# Questions for a Three-Helix Minibinder on Glutamyl-tRNA Reductase

## The two chains and the site

Target, glutamyl-tRNA reductase from Pseudomonadota (possibly one domain of it): MQLTAVGLNHQTAPLSIREKLAFAAAALPEAVRNLARSNAATEAVILSTCNRTELYCVGDSEEIIRWLADYHSLPIEEIRPYLYTLDMQETVRHAFRVACGLDSMVLGEPQILGQIKDAVRAAQEQESMGAKLNALFQKPFPLLKKSVPIPLSAKIRFRWLPRPSSWRNRFFPTSAI

Starting binder, a 63-residue minibinder: MKISIEEALEKLEERPFNNPEEIKEFLKVIAEILDSNEPDEEILELLMNYFGIAIKYYEEIER

Co-folded model of the target and the binder:
Amino acid sequence: MQLTAVGLNHQTAPLSIREKLAFAAAALPEAVRNLARSNAATEAVILSTCNRTELYCVGDSEEIIRWLADYHSLPIEEIRPYLYTLDMQETVRHAFRVACGLDSMVLGEPQILGQIKDAVRAAQEQESMGAKLNALFQKPFPLLKKSVPIPLSAKIRFRWLPRPSSWRNRFFPTSAI
Amino acid sequence: MKISIEEALEKLEERPFNNPEEIKEFLKVIAEILDSNEPDEEILELLMNYFGIAIKYYEEIER
Repeated sequence: MQLTAVGLNHQTAPLSIREKLAFAAAALPEAVRNLARSNAATEAVILSTCNRTELYCVGDSEEIIRWLADYHSLPIEEIRPYLYTLDMQETVRHAFRVACGLDSMVLGEPQILGQIKDAVRAAQEQESMGAKLNALFQKPFPLLKKSVPIPLSAKIRFRWLPRPSSWRNRFFPTSAI
Repeated sequence: MKISIEEALEKLEERPFNNPEEIKEFLKVIAEILDSNEPDEEILELLMNYFGIAIKYYEEIER
């Protein structure tokens, strides 16, 4: 099972759908516990705000969609058209975009970092995180106190691949001279 | 003019974040690079660790 995400936001779903699929703060701990102990996922973090509901999981995306429908007692075919599924690469990129506000610039999510922190805390308290979600959402304790032996910048320089894009590749400035 | 990914990562590795805007700026630099580039699995996992570091620093700053 691999890191994946299933979600919806204000761009993919109308308010009526977003309201039906949202997780209230009081319900979040039980929901994340239920998801991480289901056949859909072994690890889970649920981020649910007024702008998005996103399930970051180690699991199977189709089973996660089925879990989401069943949990809210909705027919899966009524929600599936509004959902996006992300593979590992897309999930990591999306997490960065959400956290810095790029994915919601039109509406703004000024509290998004705090909401991510709260979602992670809920998942931790319900023992719903493991090695993969901890790698994404939690600092390993020693990293702040110890430097990485080889800087990330050096590793990136030698393994850089352009992202496939139908429109264009972003060009990074260089100061090689 | 924007800074390169190498410059952003070197700044992170030299000192911790001082405020939430520095955290968001770091996250944005990485997000823009990921929008244009696909790192291999080793680099992706390292970026995941830096995401977790940023969230942890936000928690410490907001406390």

In bacteria, this enzyme carries out an early step in making tetrapyrroles such as heme. The site combines greasy and positively charged surface. One target helix offers Val92, Phe96, Ala99 and Cys100, with Arg93 and Arg97 alongside. Another offers Leu113 and Ile116, then Lys117 and Arg121. A third brings Ala135, Leu136 and Phe137.

The binder answers with three helices. In the starting model, helices 2 and 3 cover most of this surface, while helix 1 reaches target residues Leu152, Ser153 and Ile156. Structures and rankings here are all computed, none measured, so whether any design really binds is unknown.

## The packed faces of the helices

Q: Helix 3 of the binder carries Ile43 near its start and Asn49 near its middle. What happens with the joint change p.Ile43Lys/p.Asn49Leu?

A: This candidate is predicted to be strongly damaging, so the starting design remains the current lead. Ile43 packs against target Leu152, Lys155 and Ile156, and Asn49 pairs backbone to backbone with Ala135. With both changes, the model finds no trustworthy placement. Lys43 would bring positive charge towards Lys155, a plausible problem, but the two changes are not separated.

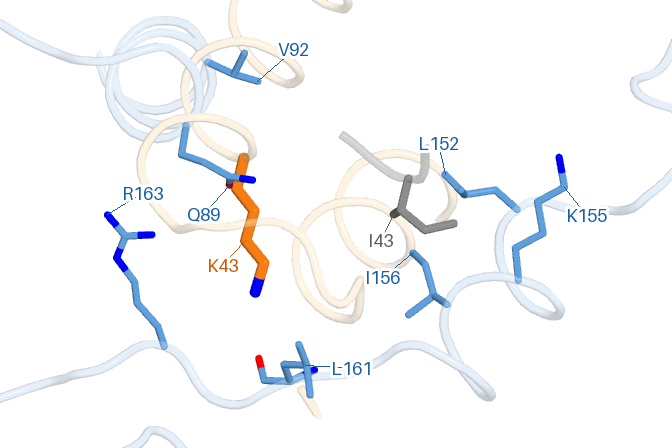
Binder change p.Ile43Lys laid onto the earlier pose, with the old side chain gray, the new one orange and target residues Gln89, Val92, Leu152, Lys155, Ile156, Leu161 and Arg163 blue. Each close-up shows one of several predicted models, with close polar atoms joined by dashes; the description keeps to bonds found in a majority of the models.

Q: Asp35 sits near the end of helix 2. Can it become greasy, as p.Asp35Ile?

A: No: the candidate ranks far lower, and the current lead is kept. Asp35 forms a salt bridge with target Arg97. Isoleucine has no charge to offer that arginine, which probably contributes to the loss of a reliable predicted pose.

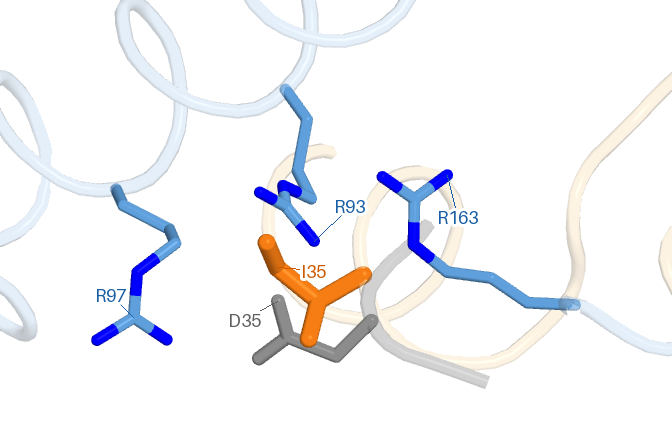
Binder change p.Asp35Ile laid onto the earlier pose, beside target residues Arg93, Arg97 and Arg163.

Q: Leu27 lies in helix 2 and Tyr58 near the end of helix 3. How does p.Leu27Phe/p.Tyr58Met fare?

A: It is a much poorer predicted binder, and the lead does not change. Leu27 packs on target Phe96, Ala99 and Cys100; Tyr58 covers Leu113 and Gly114. Neither new side chain gets a dependable modelled position. Phenylalanine is bulkier than leucine and methionine lacks tyrosine's ring, so either change may be at fault.

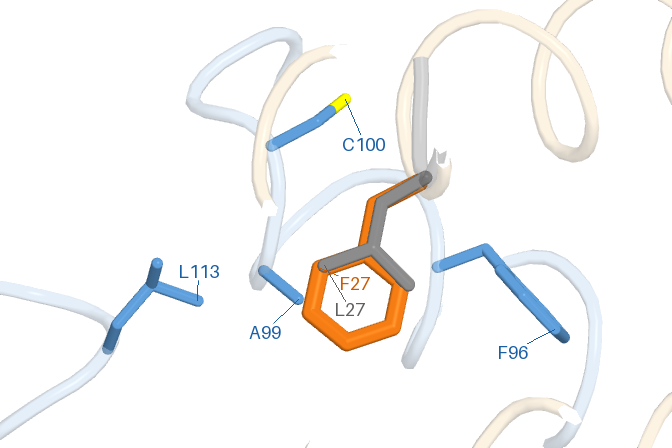
Binder change p.Leu27Phe near target residues Phe96, Ala99, Cys100 and Leu113.

Q: Now a pair across two helices: Leu9 in helix 1 and Met48 in helix 3. What does p.Leu9Ile/p.Met48Phe do?

A: Predicted affinity is far lower, and the starting design still leads. Leu9 packs on target Leu152, while Met48 rests on Val92, Ala135 and Leu136. The changed pair leaves no credible predicted interface. The stiffer, bulkier ring at 48 may fit poorly, though this candidate cannot clear Ile9 of blame.

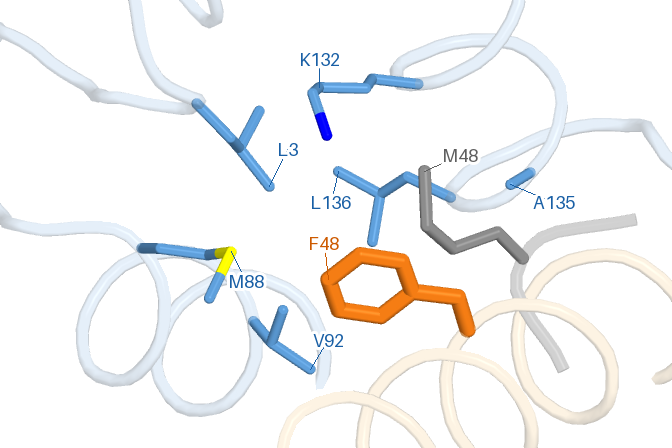
Binder change p.Met48Phe near target residues Leu3, Met88, Val92, Lys132, Ala135 and Leu136.

## The Ala135 contact and the outer helix surfaces

Q: Arg15 sits in the loop after helix 1, away from the target, and Asn49 faces Ala135. What if they become p.Arg15Lys/p.Asn49Gly?

A: The pair is predicted to be advantageous and becomes the current lead. Lys15, like Arg15, has no steady contact, and Gly49 only grazes Ala135. The pose moves, giving up the Glu42 salt bridge with Lys155 and the packing of Leu46 and Tyr50 on Leu152. These contacts do not explain the gain, and neither change can claim it alone.

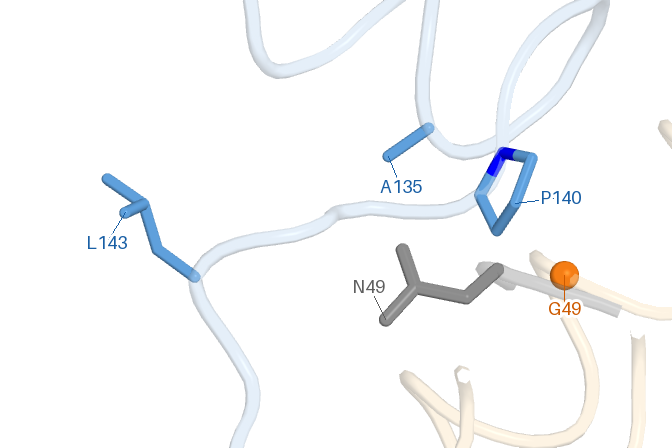
Binder change p.Asn49Gly near target residues Ala135, Pro140 and Leu143.

Q: Would two tyrosines help, one in helix 2 and one in helix 3, as p.Val29Tyr/p.Phe51Tyr?

A: This candidate ranks lower, so Lys15 and Gly49 go forward without it. Position 29 trades target Trp167 for Leu161. Tyr51 keeps all of Phe51's neighbors: Ala95, Phe96, Ala99, Ile116, Leu136 and Phe137. Asp35 even gains a salt bridge with Arg93, while Tyr58 loses Lys117. A polar hydroxyl in greasy surroundings at 51 is a possible cost, but the pair hides which change matters.

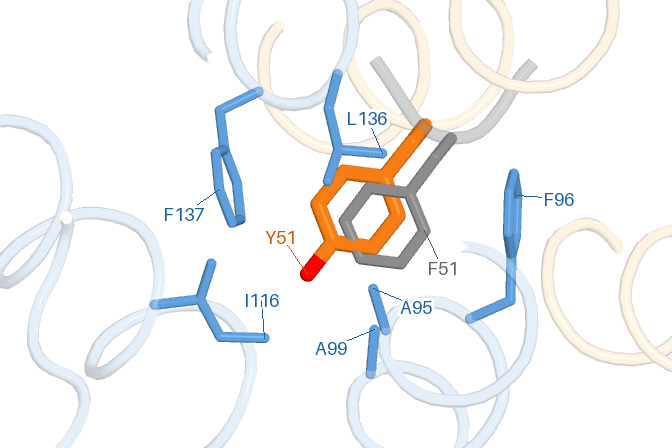
Binder change p.Phe51Tyr among target residues Ala95, Phe96, Ala99, Ile116, Leu136 and Phe137.

Q: Lys11, on helix 1, has no steady target contact. Is p.Lys11Ser an easy swap?

A: It is computed to be unfavorable, and the lead stands. Ser11 gains a hydrogen bond to target Arg170, and in the shifted pose Val29 reaches Phe172 and Ile55 reaches Lys117. Ala31 loses Arg97. On balance the listed contacts do not account for the drop.

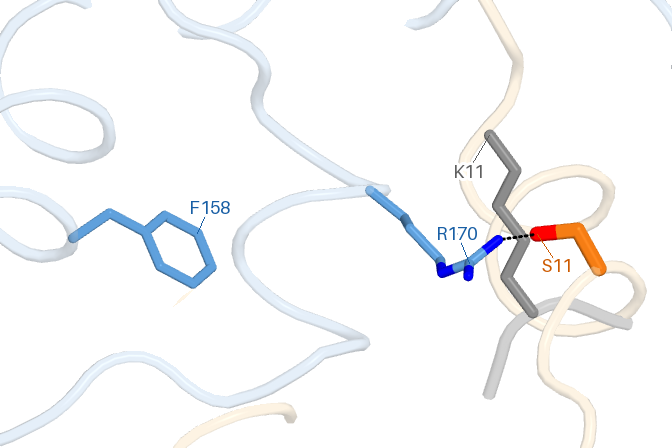
Binder change p.Lys11Ser near target residues Phe158 and Arg170.

Q: Glu14 is also on helix 1 and also free of the target. Does reversing its charge, p.Glu14Lys, matter?

A: The change is predicted to be tolerated, with no real difference in rank, and it is not carried forward. Neither side chain holds a steady target contact, which may be why the swap costs little. The pose shifts slightly in its contacts, with Leu27 meeting Cys100 and Ile53 meeting Leu144.

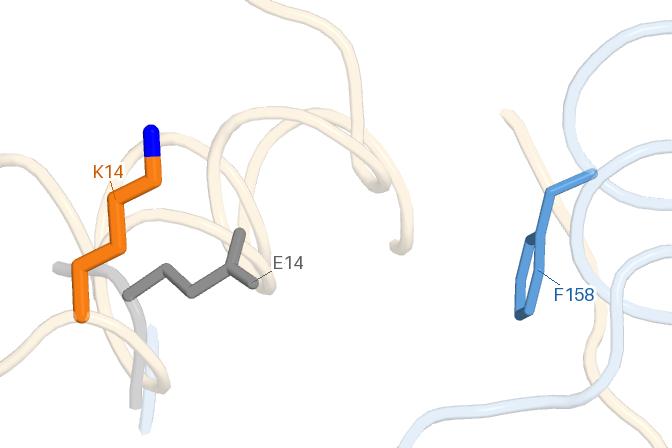
Binder change p.Glu14Lys near target residue Phe158.

## The lysine-rich end of helix 3

Q: Glu59 lies near the end of helix 3. What if it keeps its shape but loses its charge, as p.Glu59Gln?

A: The result is a poorer predicted binder, and the current lead is retained. Both side chains pack on target Lys117, and Leu27 even gains Cys100 as the pose shifts. What disappears is a negative charge beside a positive lysine, a likely reason for the lower rank.

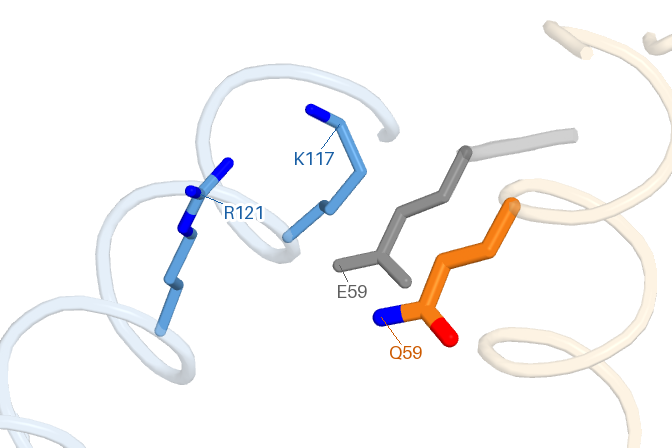
Binder change p.Glu59Gln near target residues Lys117 and Arg121.

Q: One turn earlier, Lys56 makes no steady contact. What does the smaller, neutral p.Lys56Ser do?

A: It ranks higher and becomes the current lead, joining Lys15 and Gly49. Ser56 now packs on target Lys139 in a shifted pose. Removing a positive charge near that lysine may ease repulsion.

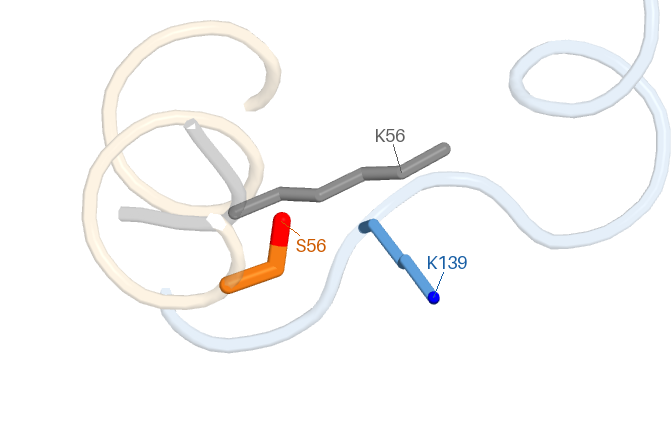
Binder change p.Lys56Ser near target residue Lys139.

## The middle of helix 2 and the loop beyond

Q: Leu34 sits on the target-facing side of helix 2. Can it take a charge, as p.Leu34Lys?

A: The change is predicted to be severely damaging, and the lead is unchanged. Leu34 packs on target Arg93 and Phe96, but with Lys34 the model cannot settle on a convincing complex. A positive charge suits neither the arginine nor the greasy ring, which probably explains the fall.

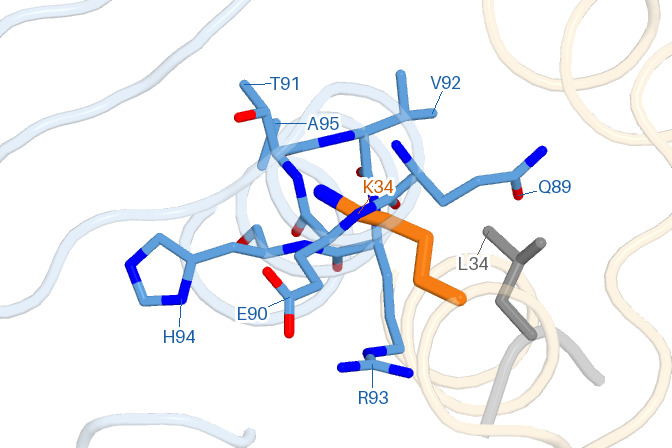
Binder change p.Leu34Lys laid onto the earlier pose, with target residues Gln89, Glu90, Thr91, Val92, Arg93, His94 and Ala95.

Q: Asn37 is in the loop after helix 2, and Gly49 is in helix 3. Is there room for two tryptophans, p.Asn37Trp/p.Gly49Trp?

A: Predicted affinity is much lower, so Asn37 and Gly49 remain. Asn37 packs on target Phe158, whereas Trp37 makes only glancing contact with Leu161, Arg163 and Trp167. Trp49 leaves the edge of Ala135 and Pro140 for Val148. Met48 gains Leu3, but Tyr58 loses Lys117. Sheer bulk is a reasonable suspect, at either position or both.

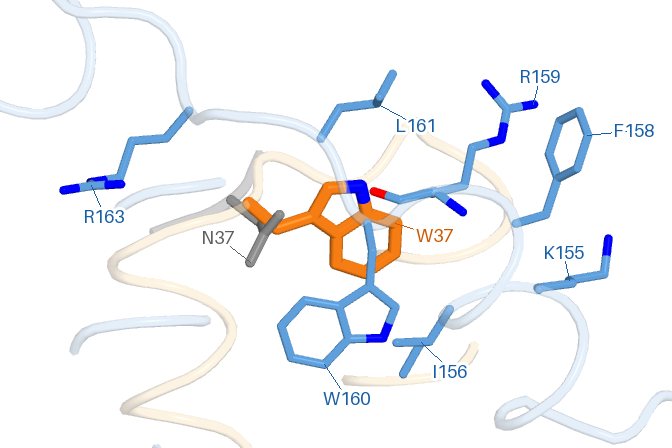
Binder change p.Asn37Trp near target residues Lys155, Ile156, Phe158, Arg159, Trp160, Leu161 and Arg163.

Q: Ile30 is another helix 2 residue facing the target. What about an aromatic there, p.Ile30Phe?

A: It is predicted to be tolerated, ranking about level, and the lead keeps Ile30. Both side chains pack on target Phe96, and both are nonpolar, which fits the near-tie. Elsewhere Leu9 meets Ser153, Leu46 meets Leu152 and Glu42 regains its salt bridge with Lys155, without a clear benefit.

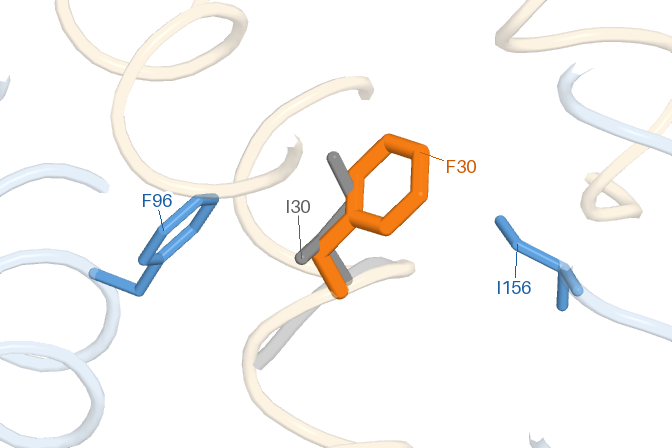
Binder change p.Ile30Phe near target residues Phe96 and Ile156.

## Glu59 and Leu9 in the newer lead

Q: With Ser56 now in place, does p.Glu59Gln give a different answer?

A: It again ranks lower, and Glu59 stays. Gln59 still packs on target Lys117, while Ile43 gains Arg157 and Tyr57 gains Leu144. The earlier inference holds: contact is kept, but negative charge near Lys117 is lost.

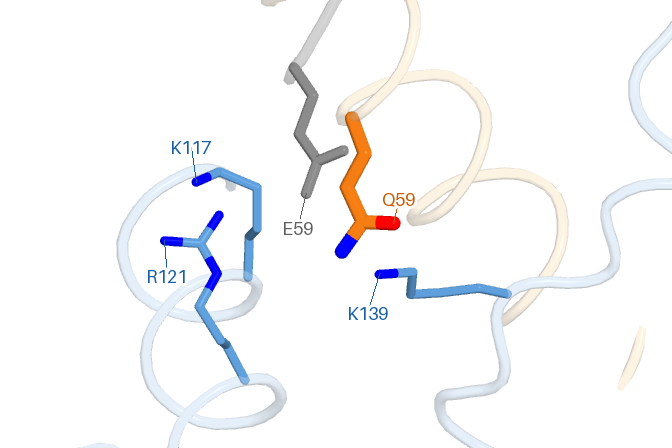
Binder change p.Glu59Gln in the newer lead, near target residues Lys117, Arg121 and Lys139.

Q: And Leu9 on helix 1, changed by itself this time, as p.Leu9Ile?

A: The candidate is computed to be neither clearly favorable nor unfavorable, so the lead is left alone. Leu9 has no steady contact in this lead; Ile9 packs on target Leu152. Ile5, Glu6 and Leu34 also gain Ile156, Ser153 and Trp160. The two side chains are similar in size and greasiness, which may explain the tie. It also shifts suspicion in the earlier pair towards Phe48, though the backgrounds differ.

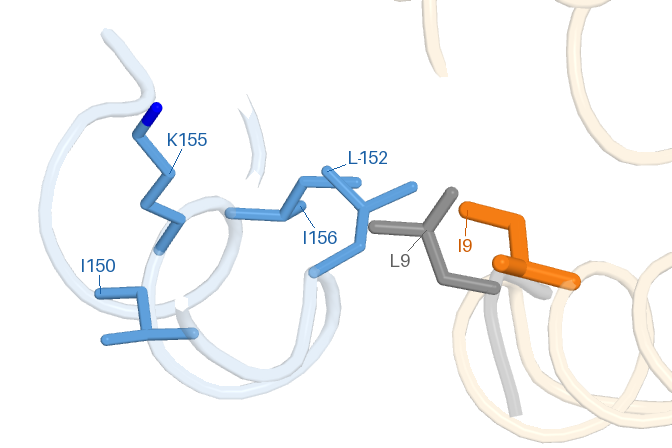
Binder change p.Leu9Ile near target residues Ile150, Leu152, Lys155 and Ile156.

## The start of helix 2 and the connecting loops

Q: Ile23 opens the target-facing side of helix 2. Does a much larger side chain, p.Ile23Trp, fit?

A: It is predicted to be highly damaging and is set aside. Ile23 packs on target Leu113; Trp23 holds nothing steadily. Ile53 gains Lys139 and Ile55 gains Lys117, but Lys24 loses Cys100 and Tyr58 loses Lys117. Tryptophan is probably too large for this spot.

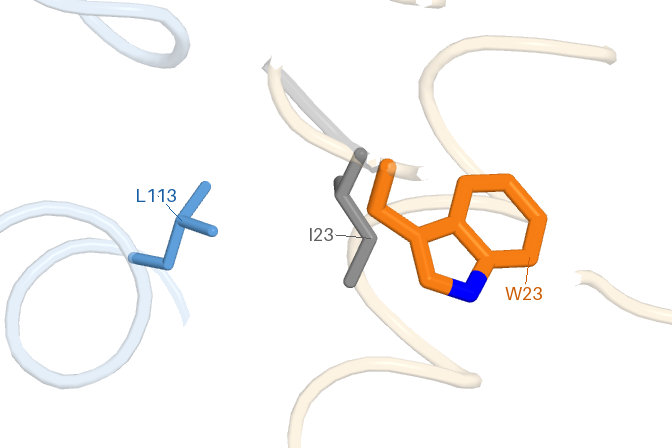
Binder change p.Ile23Trp near target residue Leu113.

Q: Its neighbor Lys24 touches a mostly greasy patch. Would p.Lys24Leu suit it better?

A: No, it is a poorer predicted binder, and Lys24 is retained. Lys24 packs on target Cys100 and Leu113, but Leu24 keeps only Leu113, and Ile23 loses that same leucine. Leucine's shorter side chain may simply reach less.

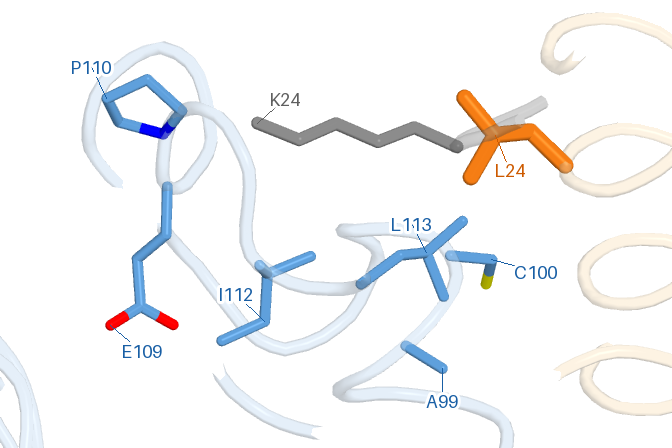
Binder change p.Lys24Leu near target residues Ala99, Cys100, Glu109, Pro110, Ile112 and Leu113.

Q: Glu38 lies in the second loop and Ile43 at the start of helix 3. What follows from p.Glu38Ile/p.Ile43Asp?

A: The pair is tolerated in the prediction, with no meaningful change in rank, and the lead remains as it is. Residue 38 brushes target Gln89 either way, and residue 43 has no steady contact before or after. That slight involvement may explain the small effect, although opposing effects could also cancel.

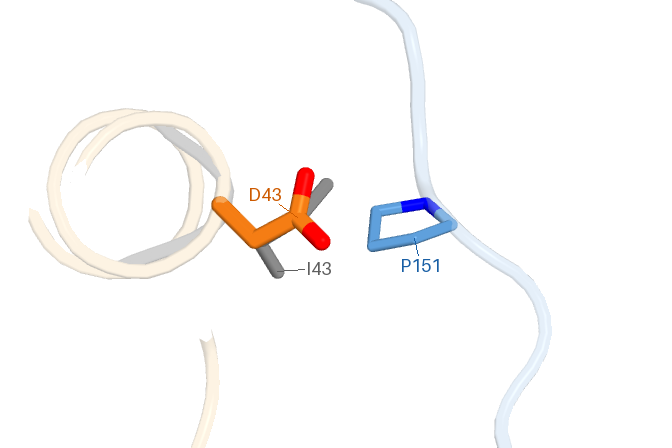
Binder change p.Ile43Asp near target residue Pro151, with the old binder laid onto the new pose.

Q: Phe17 sits in the first loop, away from the target. Does p.Phe17Met make any difference?

A: Yes, it is computed to be favorable and becomes the current lead. Neither side chain has a steady target contact. In the shifted pose Phe51 gains Ile116, while Leu47 loses Phe96. This exchange does not clearly explain the improvement.

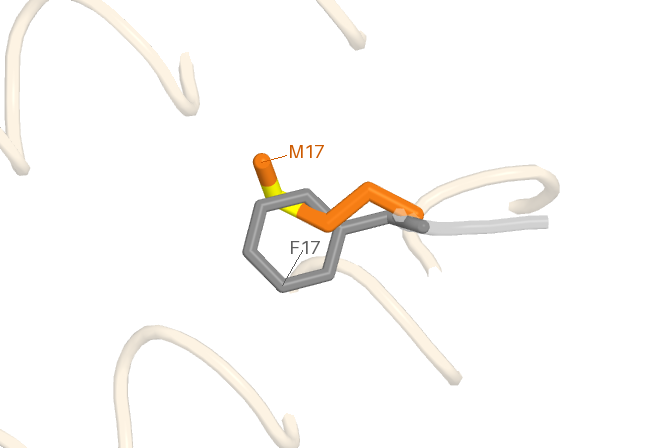
Binder change p.Phe17Met, with the old binder laid onto the new pose and no target residue close enough to draw.

This last lead is the overall best, and it ranks far above the starting design. It carries p.Arg15Lys/p.Phe17Met/p.Asn49Gly/p.Lys56Ser.

Final binder: MKISIEEALEKLEEKPMNNPEEIKEFLKVIAEILDSNEPDEEILELLMGYFGIAISYYEEIER

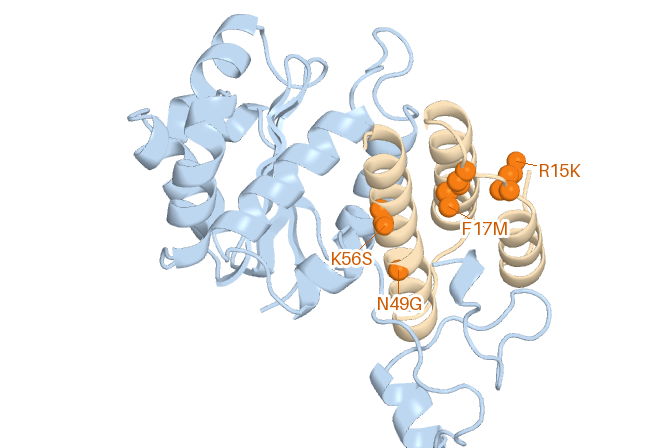
The whole final complex, with the target pale blue, the binder pale orange and the side chains that differ from the start shown as orange spheres.

## What this site wants from a binder

The predictions favor a greasy center with charges placed around it. On helix 2, Leu27, Ile30 and Leu34 cover target Phe96, and Ile23 covers Leu113. Keep 34 nonpolar and avoid tryptophan at 23; position 30 accepts isoleucine or phenylalanine. On helix 3, Met48 and Phe51 fill the surface around Ala135, Leu136 and Phe137. Phe48 and Tyr51 each appear only in losing pairs, so the case against them is suggestive. The same doubt covers Phe27 and Met58.

Negative charge belongs opposite the target's basic residues. Asp35 bridges Arg93 and Arg97 in the final model, and Glu59 meets Lys117 and Arg121. Neutral replacements rank lower at both positions. Near Lys139, serine at 56 is preferred to lysine. Yet positive charge is not always unwelcome: Lys24 outranks leucine beside Cys100 and Leu113.

At position 49, glycine belongs to a winning pair, while leucine and tryptophan appear in losing ones, so small looks safer but is not proven. Residues off the interface also deserve testing. Glu14 accepts a charge reversal, Lys11 is better kept than changed to serine, and Met17 helps without touching the target. Contacts alone do not tell the whole predicted story.